The target is a PLAT domain-containing protein from Marmota monax.

Target sequence: MLCAGWRYGVSVTLSGRTITGEVKVALFGDKGNTRQYDVFRGIIMPGSTHSKEFDAELDVGTIEKVKFLWNNHVVNPTFPRVGAAKITVQKGEEKTVYNFCSKETVKEDVLLTLTPCETPDTL

Starting binder sequence: SSEPVSDEDRRRVARAAKELMDSPQARELNNPSSPRARRFYDAPDAETPEGARRFLRLAAEARRELEEAERRRQ

Here is the predicted structure of the unmutated complex.
């Protein structure tokens, strides 16, 4: 009955400007890290949330940070600064939800590290 | 940094974005080269009051245009 592997649910919300391209995340925990997973490809409007579930090869343990990457697909490049990111992670069948916030503005092709939010953001 | 958008307007923007992207006709917006998608890329930062108002106007215009296009197909 129980699924094999380590299931993670990831939700990404971006503020600021409308962008397009690919959004990828990797989870970093006290027991290990995942590879990058593709969360969404397409247009991302301010305040919208995009979610994906994936199976990891390992239990990362307590999730300490998330790395986020946006690869832009617009023919003419968009602006270099687009806003802030919030990422919510749900671990497996547990009801535990982890919230991670960017301290830096999201930029095309710049790897961004998100750490636990100091206060919950409402988007 | 500019003056932040109010929480109410931020929620209005997010709601408008969700309604637009949930529509069956939203696939044209997912084409980054389309004229409708271009208007959104060129809009100012929606975390400002001006940017939020412009986003809401663009979303309403897009919805009307998509509804009109759907009626013409009937």
């Amino acid at each position: 009955m129980l699924c094999a592997g380590w299931r993670y649910g990831v939700s990404v919300t971006l503020s600021g400007r409308t962008i397009t391209g690919e959004v990828k995340v990797a989870l970093f925990g006290d027991k290990g890290n995942t590879r990058q997973y593709d969360v969404f490809r397409g247009i991302i409007m301010p305040g919208s949330t995009h979610s994906k579930e994936f199976d990891a090869e390992l239990d990362v343990g307590t999730i300490e940070k998330v790395k986020f990457l946006w690869n832009n697909h617009v023919v003419n490049p968009t602006f270099p600064r687009v806003g802030a990111a919030k990422i919510t992670v749900q671990k497996g069948e547990e009801k535990t939800v982890y919230n991670f916030c960017s301290k830096e503005t999201v930029k095309e092709d710049v790897l961004l590290t998100l750490t636990p939010c100091e206060t919950p953001d409402t988007l | 940094s500019s003056e932040p958008v109010s929480d109410e307007d931020r929620r209005r923007v997010a709601r408008a974005a969700k309604e637009l992207m949930d529509s069956p006709q939203a696939r044209e917006l997912n084409n980054p080269s389309s004229p409708r998608a271009r208007r959104f890329y060129d809009a100012p930062d929606a975390e400002t009051p001006e940017g939020a108002r412009r986003f809401l106007r663009l979303a309403a215009e897009a919805r009307r245009e998509l509804e009109e296009a759907e009626r013409r197909r009937q």

Every structure and every effect on binding described here comes from computation, not experiment.

The first trial is p.Leu29Asn, and the variant's predicted affinity sinks far below that of the starting binder. Leu29, in a binder loop, only grazes the target's Ile43 and Met45, yet with asparagine the model cannot place the binder reliably. A polar amide is probably a poor neighbor for these greasy side chains. The starting design remains the parent sequence, the best so far and the base for the next swap.

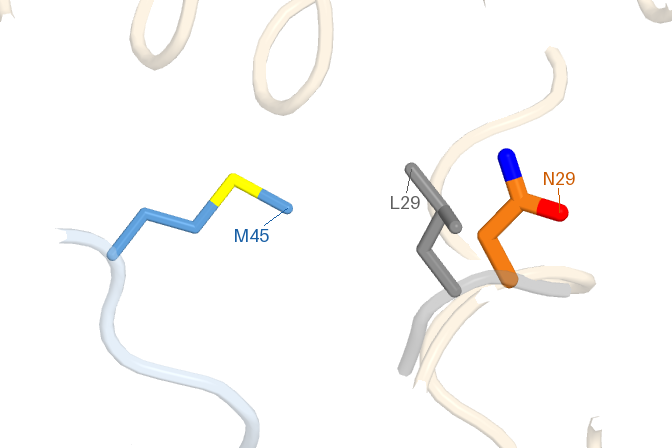
The p.Leu29Asn variant is laid onto the earlier pose near target Met45, with the old side chain gray, the new one orange and the target blue. Throughout, dashed lines are the polar contacts of just the one model drawn; the discussion ignores those that don't recur across predictions.

Once p.Tyr41Ile is made in helix 2, the binder is predicted to bind more tightly. The tyrosine lies against target Thr18, Thr20, Ile43 and Val74, and the residue hydrogen-bonds to Arg17 through the backbone. Isoleucine keeps just the Thr20 contact, while binder Asp45 comes to rest on target Arg17. The contacts alone don't explain the gain, though a compact side chain may let the adjoining loop seat better. This variant becomes the parent sequence.

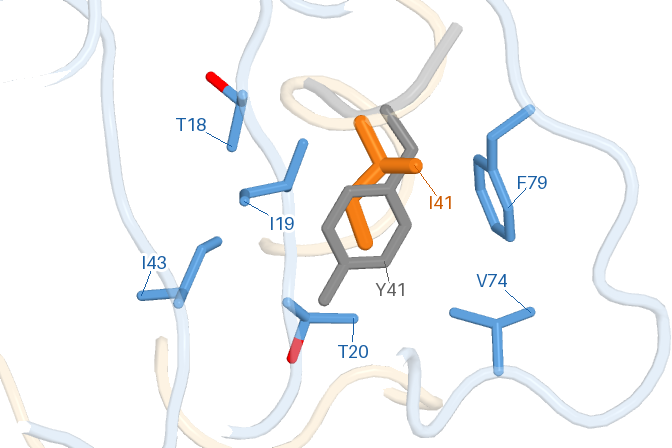
The p.Tyr41Ile swap is shown with target Thr18, Thr20, Ile43 and Val74.

With p.Val13Trp, p.Leu29Asp and p.Glu47Gln together, the binder loses a great deal of predicted affinity. In the parent sequence, Val13 of helix 1 sits on target Pro46, Leu29 brushes Ile43 and Met45, and the loop residue Glu47 touches Ser15. The variant has no dependable pose. Aspartate at 29 recalls the earlier asparagine, but the bulky tryptophan or the lost charge at 47 could also matter. None is kept.

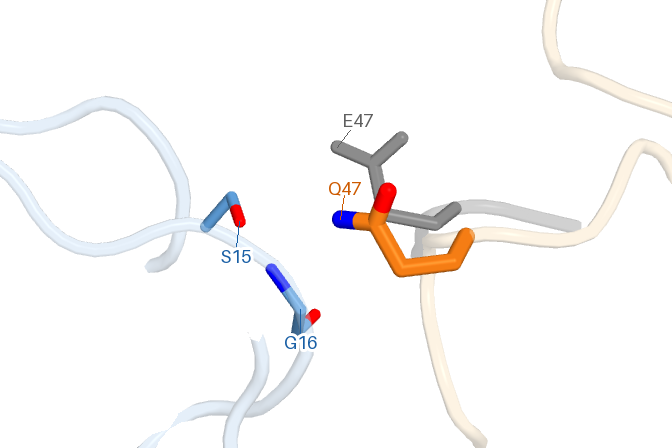
The p.Glu47Gln swap is laid onto the earlier pose beside target Ser15 and Gly16.

For p.Met21Leu, in helix 1, computed binding goes down sharply. Methionine rests on target Ile43 and Met45, whereas leucine ends up on Val74 as the binder shifts, and binder Asn30 loses its hydrogen bond to the Ile43 backbone. In this sequence, the shorter, branched side chain apparently fails to hold the original alignment. Met21 stays.

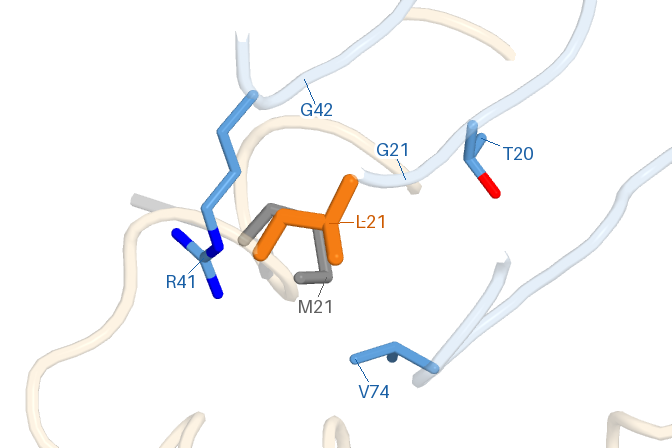
For p.Met21Leu, the old binder is laid onto the new pose near target Thr20, Gly42 and Val74.

Engagement of the target by the p.Leu29Ala, p.Pro32Val and p.Ile41Leu variant is predicted to wane steeply. Besides trimming Leu29, this trial alters both the binder's loop proline, which lies on target Thr20 and Val74, and Ile41, which also meets Thr20. No convincing complex emerges. Lost nonpolar surface, a floppier loop or different branching at 41 could each be responsible, and all three swaps are dropped.

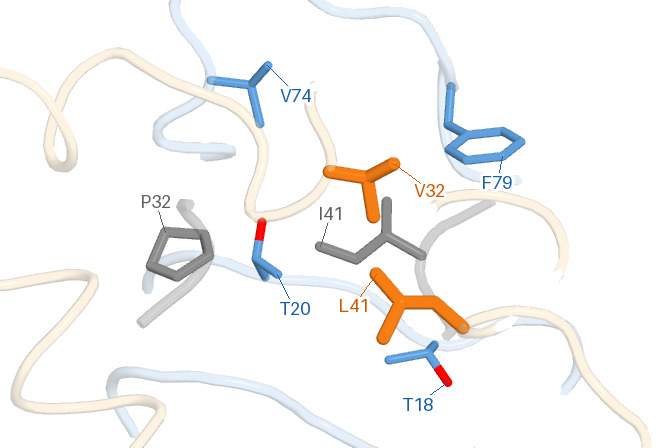
The p.Ile41Leu and p.Pro32Val swaps are shown with target Thr18, Thr20, Val74 and Phe79.

The p.Val13Leu variant's affinity probably falls below that of the parent sequence. Valine fits against the ring of target Pro46, while leucine, despite being larger, hardly reaches it. Valine branches right next to the backbone, which seems to put its methyl groups where this proline needs them. Val13 is retained.

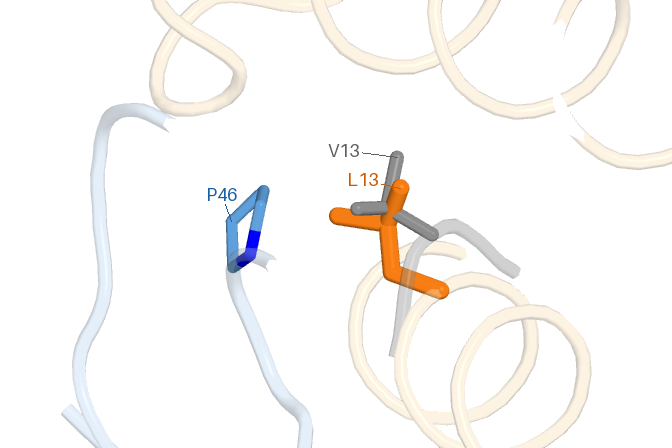
The p.Val13Leu swap is shown against target Pro46.

With p.Pro44Val in place, the binder is expected to bind far more loosely. Pro44 makes only glancing contact with target Arg17, so contacts say little about why the variant finds no trustworthy pose. Proline restricts the backbone, and here it may shape the binder loop that runs along target Gly16 and Arg17. The proline stays.

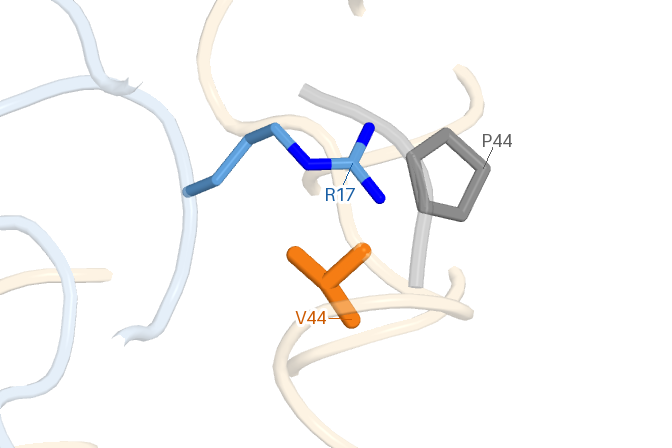
The p.Pro44Val variant is laid onto the earlier pose next to target Arg17.

The variant combining p.Ala17Glu, p.Ala37Tyr and p.Pro44Trp loses much of its predicted affinity. Binder Ala17, in helix 1, lies on target Met45, and Ala37, in helix 2, skims Ile43. Both give way to far larger residues just as the loop loses its proline, and the docking becomes uncertain. Crowding is plausible, although removing Pro44 might suffice. The parent sequence is unchanged.

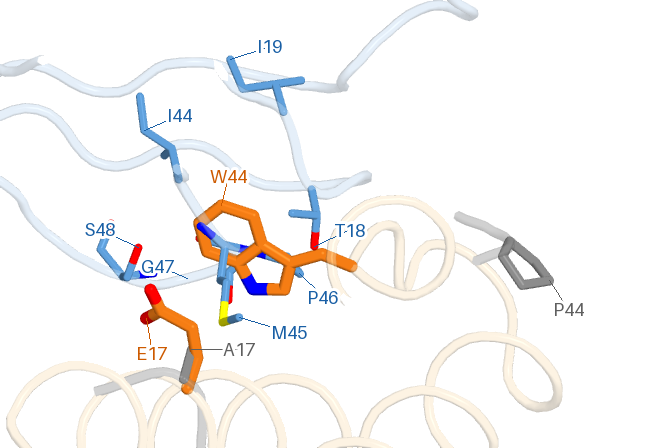
The p.Pro44Trp and p.Ala17Glu swaps are laid onto the earlier pose near target Thr18, Met45 and Pro46.

For p.Ala14Met, predicted binding goes down. Both the old and new side chains of this helix 1 position touch target Gly47, so the extra length finds no new partner. A glycine lets the helix approach closely, and alanine probably fills that space without the cost of ordering a long, flexible chain. Ala14 stays.

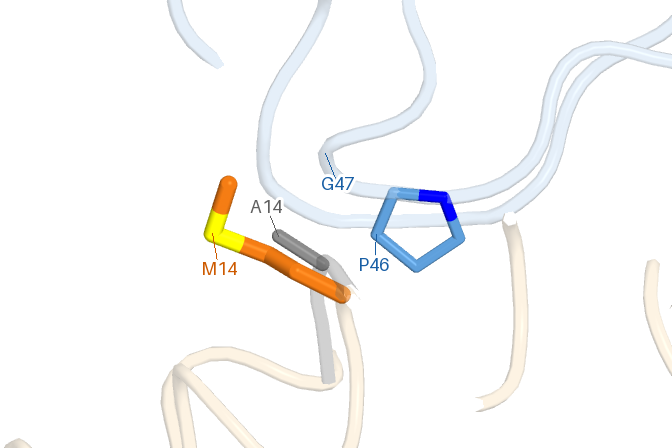
The p.Ala14Met swap is shown with target Pro46 and Gly47.

Modelled engagement by the p.Ala37Asp variant weakens greatly. The alanine is only just in contact with target Ile43, and with aspartate no reliable pose is found. A carboxylate would be costly to shield from water beside an isoleucine, and aspartate also favors a helix less than alanine does. The swap is discarded.

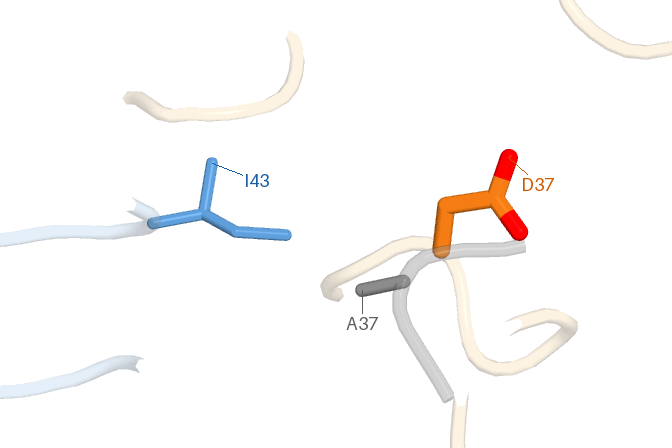
The p.Ala37Asp variant is laid onto the earlier pose beside target Ile43.

The p.Phe40Asp variant's affinity probably drops far below that of the parent sequence. From helix 2, the phenylalanine covers target Thr18 and Met45, and with aspartate the binder has no well-defined position. The likely cause is the exchange of a large nonpolar surface for a small charged group next to the methionine. Phe40 stays.

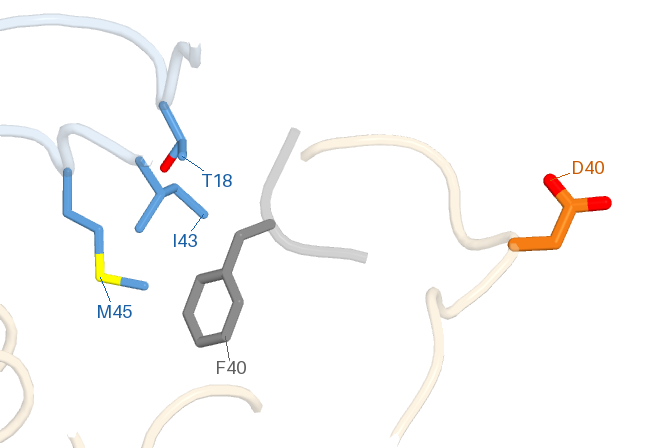
The p.Phe40Asp variant is laid onto the earlier pose with target Thr18, Ile43 and Met45.

Once p.Ala17Ser, p.Asp45Ser and p.Ala46Thr are introduced together, the binder is predicted to hold the target more tightly. Ser17 keeps alanine's contact with target Met45 and adds a hydrogen bond to the Pro46 backbone. In the binder loop, Thr46 gives up packing on Pro46, but preserves the backbone-to-backbone bond with target Gly16 and also bonds to that backbone through its side chain. Ser45 touches Gly16 and Arg17 more lightly than aspartate does, while binder Glu47 now hydrogen-bonds to target Ser15 and leans on Gly16. Small hydroxyl side chains seem well suited to this exposed backbone, though no swap can be credited individually. All three enter the parent sequence.

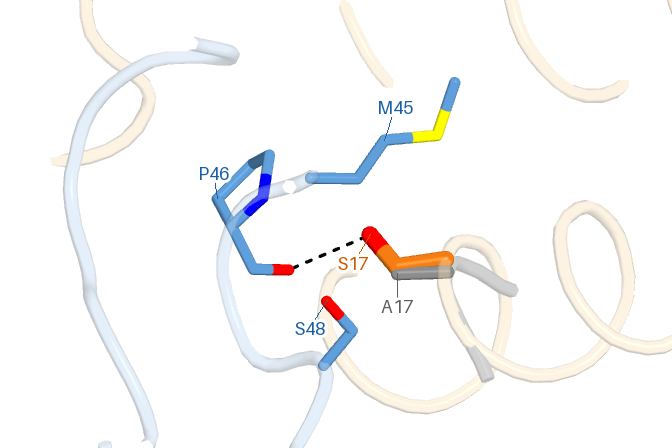
The p.Ala17Ser swap is shown with target Met45, Pro46 and Ser48.

The p.Glu67Ile variant of the binder keeps roughly the same predicted affinity. Neither residue at this helix 3 position makes lasting contact with the target, which is presumably why trading a charge for a hydrophobe matters so little. Glu67 is kept.

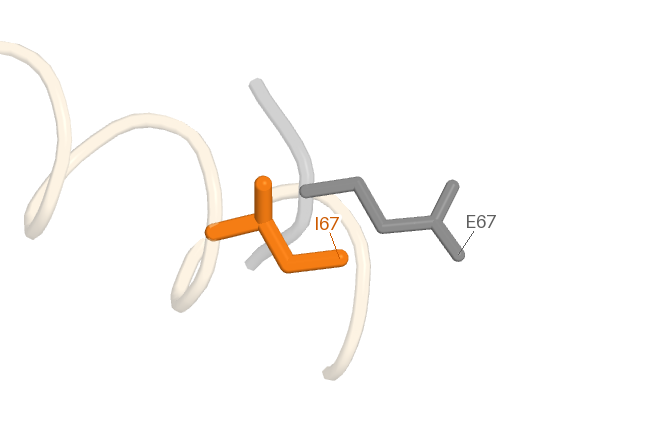
The p.Glu67Ile swap is shown with no target residue close enough to draw.

For p.Arg10Phe, in helix 1, computed binding falls a long way. Arginine touches Leu123 at the end of the target chain, but phenylalanine lands on target Thr20, Arg41, Gly42 and Val74, with the binder in a different pose. An exposed aromatic ring may favor a competing arrangement that is poorer overall. Arg10 stays.

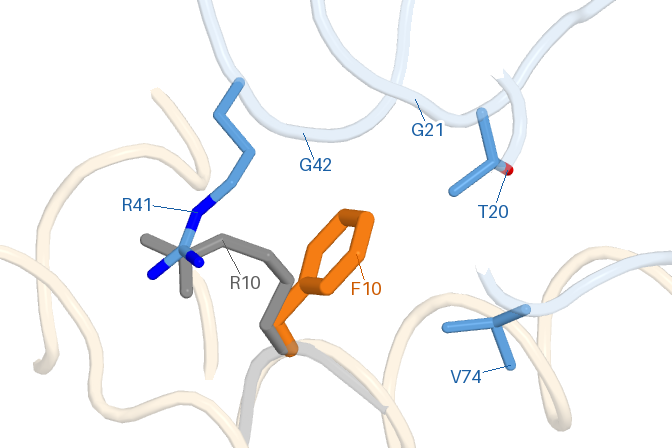
For p.Arg10Phe, the old binder is laid onto the new pose by target Thr20, Arg41, Gly42 and Val74.

The next trial returns to p.Met21Leu, and predicted engagement of the target intensifies. Leucine gives up methionine's contact with target Ile43 but this time stays on Met45. The only difference from the earlier attempt is the presence of Ser17, Ser45 and Thr46 in the binder. Their arrival brings hydrogen bonds that may secure the pose, letting a less flexible, helix-friendly leucine pay off. Leu21 joins the parent sequence.

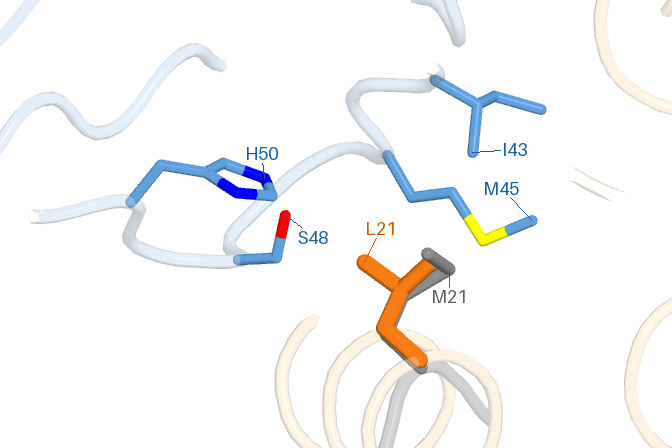
The p.Met21Leu swap is shown with target Ile43, Met45, Ser48 and His50.

The p.Leu20Ala variant's affinity probably sinks well beneath that of the parent sequence, by a large margin. Leu20 reaches from helix 1 to target Met45, and with alanine the model cannot settle on a complex. Shortening the side chain likely opens a gap in the nonpolar pocket around the methionine. Leu20 is retained.

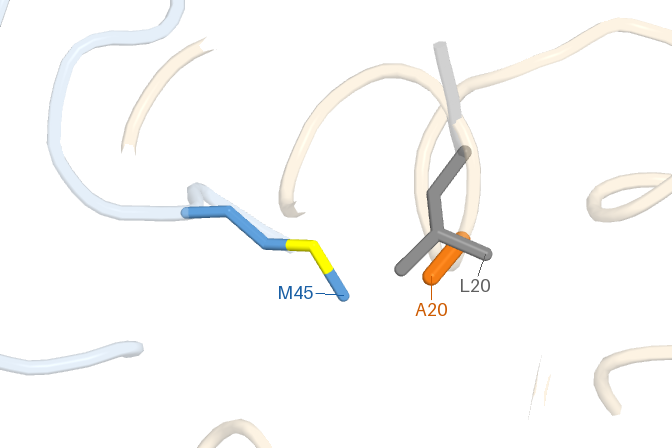
The p.Leu20Ala variant is laid onto the earlier pose near target Met45.

With p.Ala14Gly, p.Leu29Lys and p.Phe40Met all in place, the binder is expected to bind much more loosely. The swaps affect the methyl group on target Gly47, the leucine now resting on Ile43 and Met45, and the ring over Thr18 and Met45. No credible pose results. Lysine fits the pattern that every variant lacking Leu29 fares badly, but glycine may also loosen helix 1, and the methionine's effect cannot be separated out. None is carried forward.

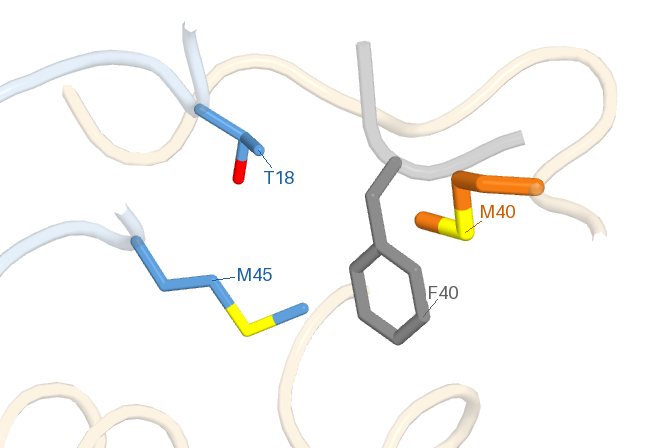
The p.Phe40Met swap is laid onto the earlier pose with target Thr18 and Met45.

The p.Phe40Leu variant of the binder holds its predicted affinity about level. Leucine covers target Thr18 and Met45 as phenylalanine does. Elsewhere, binder Asn30 picks up target Gly42, while Leu29 slips off Met45 and Pro32 off Thr20. Set beside the aspartate result, this suggests that position 40 needs nonpolar bulk more than an aromatic ring. The parent sequence keeps Phe40.

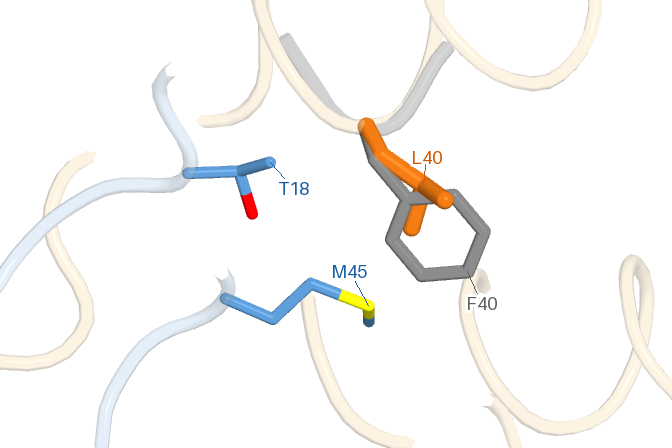
The p.Phe40Leu swap is shown with target Thr18 and Met45.

The best design overall carries p.Ala17Ser, p.Met21Leu, p.Tyr41Ile, p.Asp45Ser and p.Ala46Thr. It is predicted to bind far better than the starting binder, with a confidently modelled interface.

Final binder sequence: SSEPVSDEDRRRVARASKELLDSPQARELNNPSSPRARRFIDAPSTETPEGARRFLRLAAEARRELEEAERRRQ

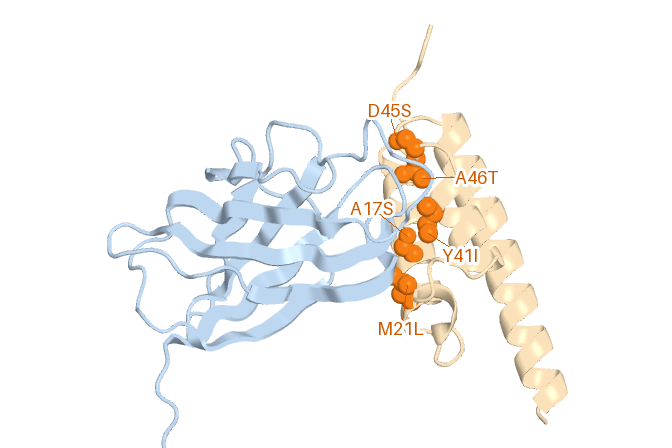
The final complex is shown with the target pale blue, the binder pale orange and the side chains that differ from the start as orange spheres.

Above all, the predictions favor a nonpolar pocket around target Met45, built from binder Leu20, Leu21, Leu29, Phe40 and Phe55. Leucine serves about equally well at 40, but helps at 21 only once the serine and threonine swaps are present. Against target Pro46 and Gly47 they favor compact residues, Val13 and Ala14, and over Thr20 and Val74 they prefer isoleucine to tyrosine at 41, with Pro32 alongside.

Around that core, the favored design hydrogen-bonds largely to target backbone: binder Ser17 to Pro46, Asn30 to Ile43 and Thr46 to Gly16. Binder Ala43 also bonds to target Arg17 and Glu47 to Ser15, in a loop that seems to depend on Pro44. The predictions argue against polar or charged replacements at binder positions 29, 37 and 40, shrinking Leu20, lengthening the side chains at 13 and 14, removing Pro44, and exposing an aromatic ring at 10.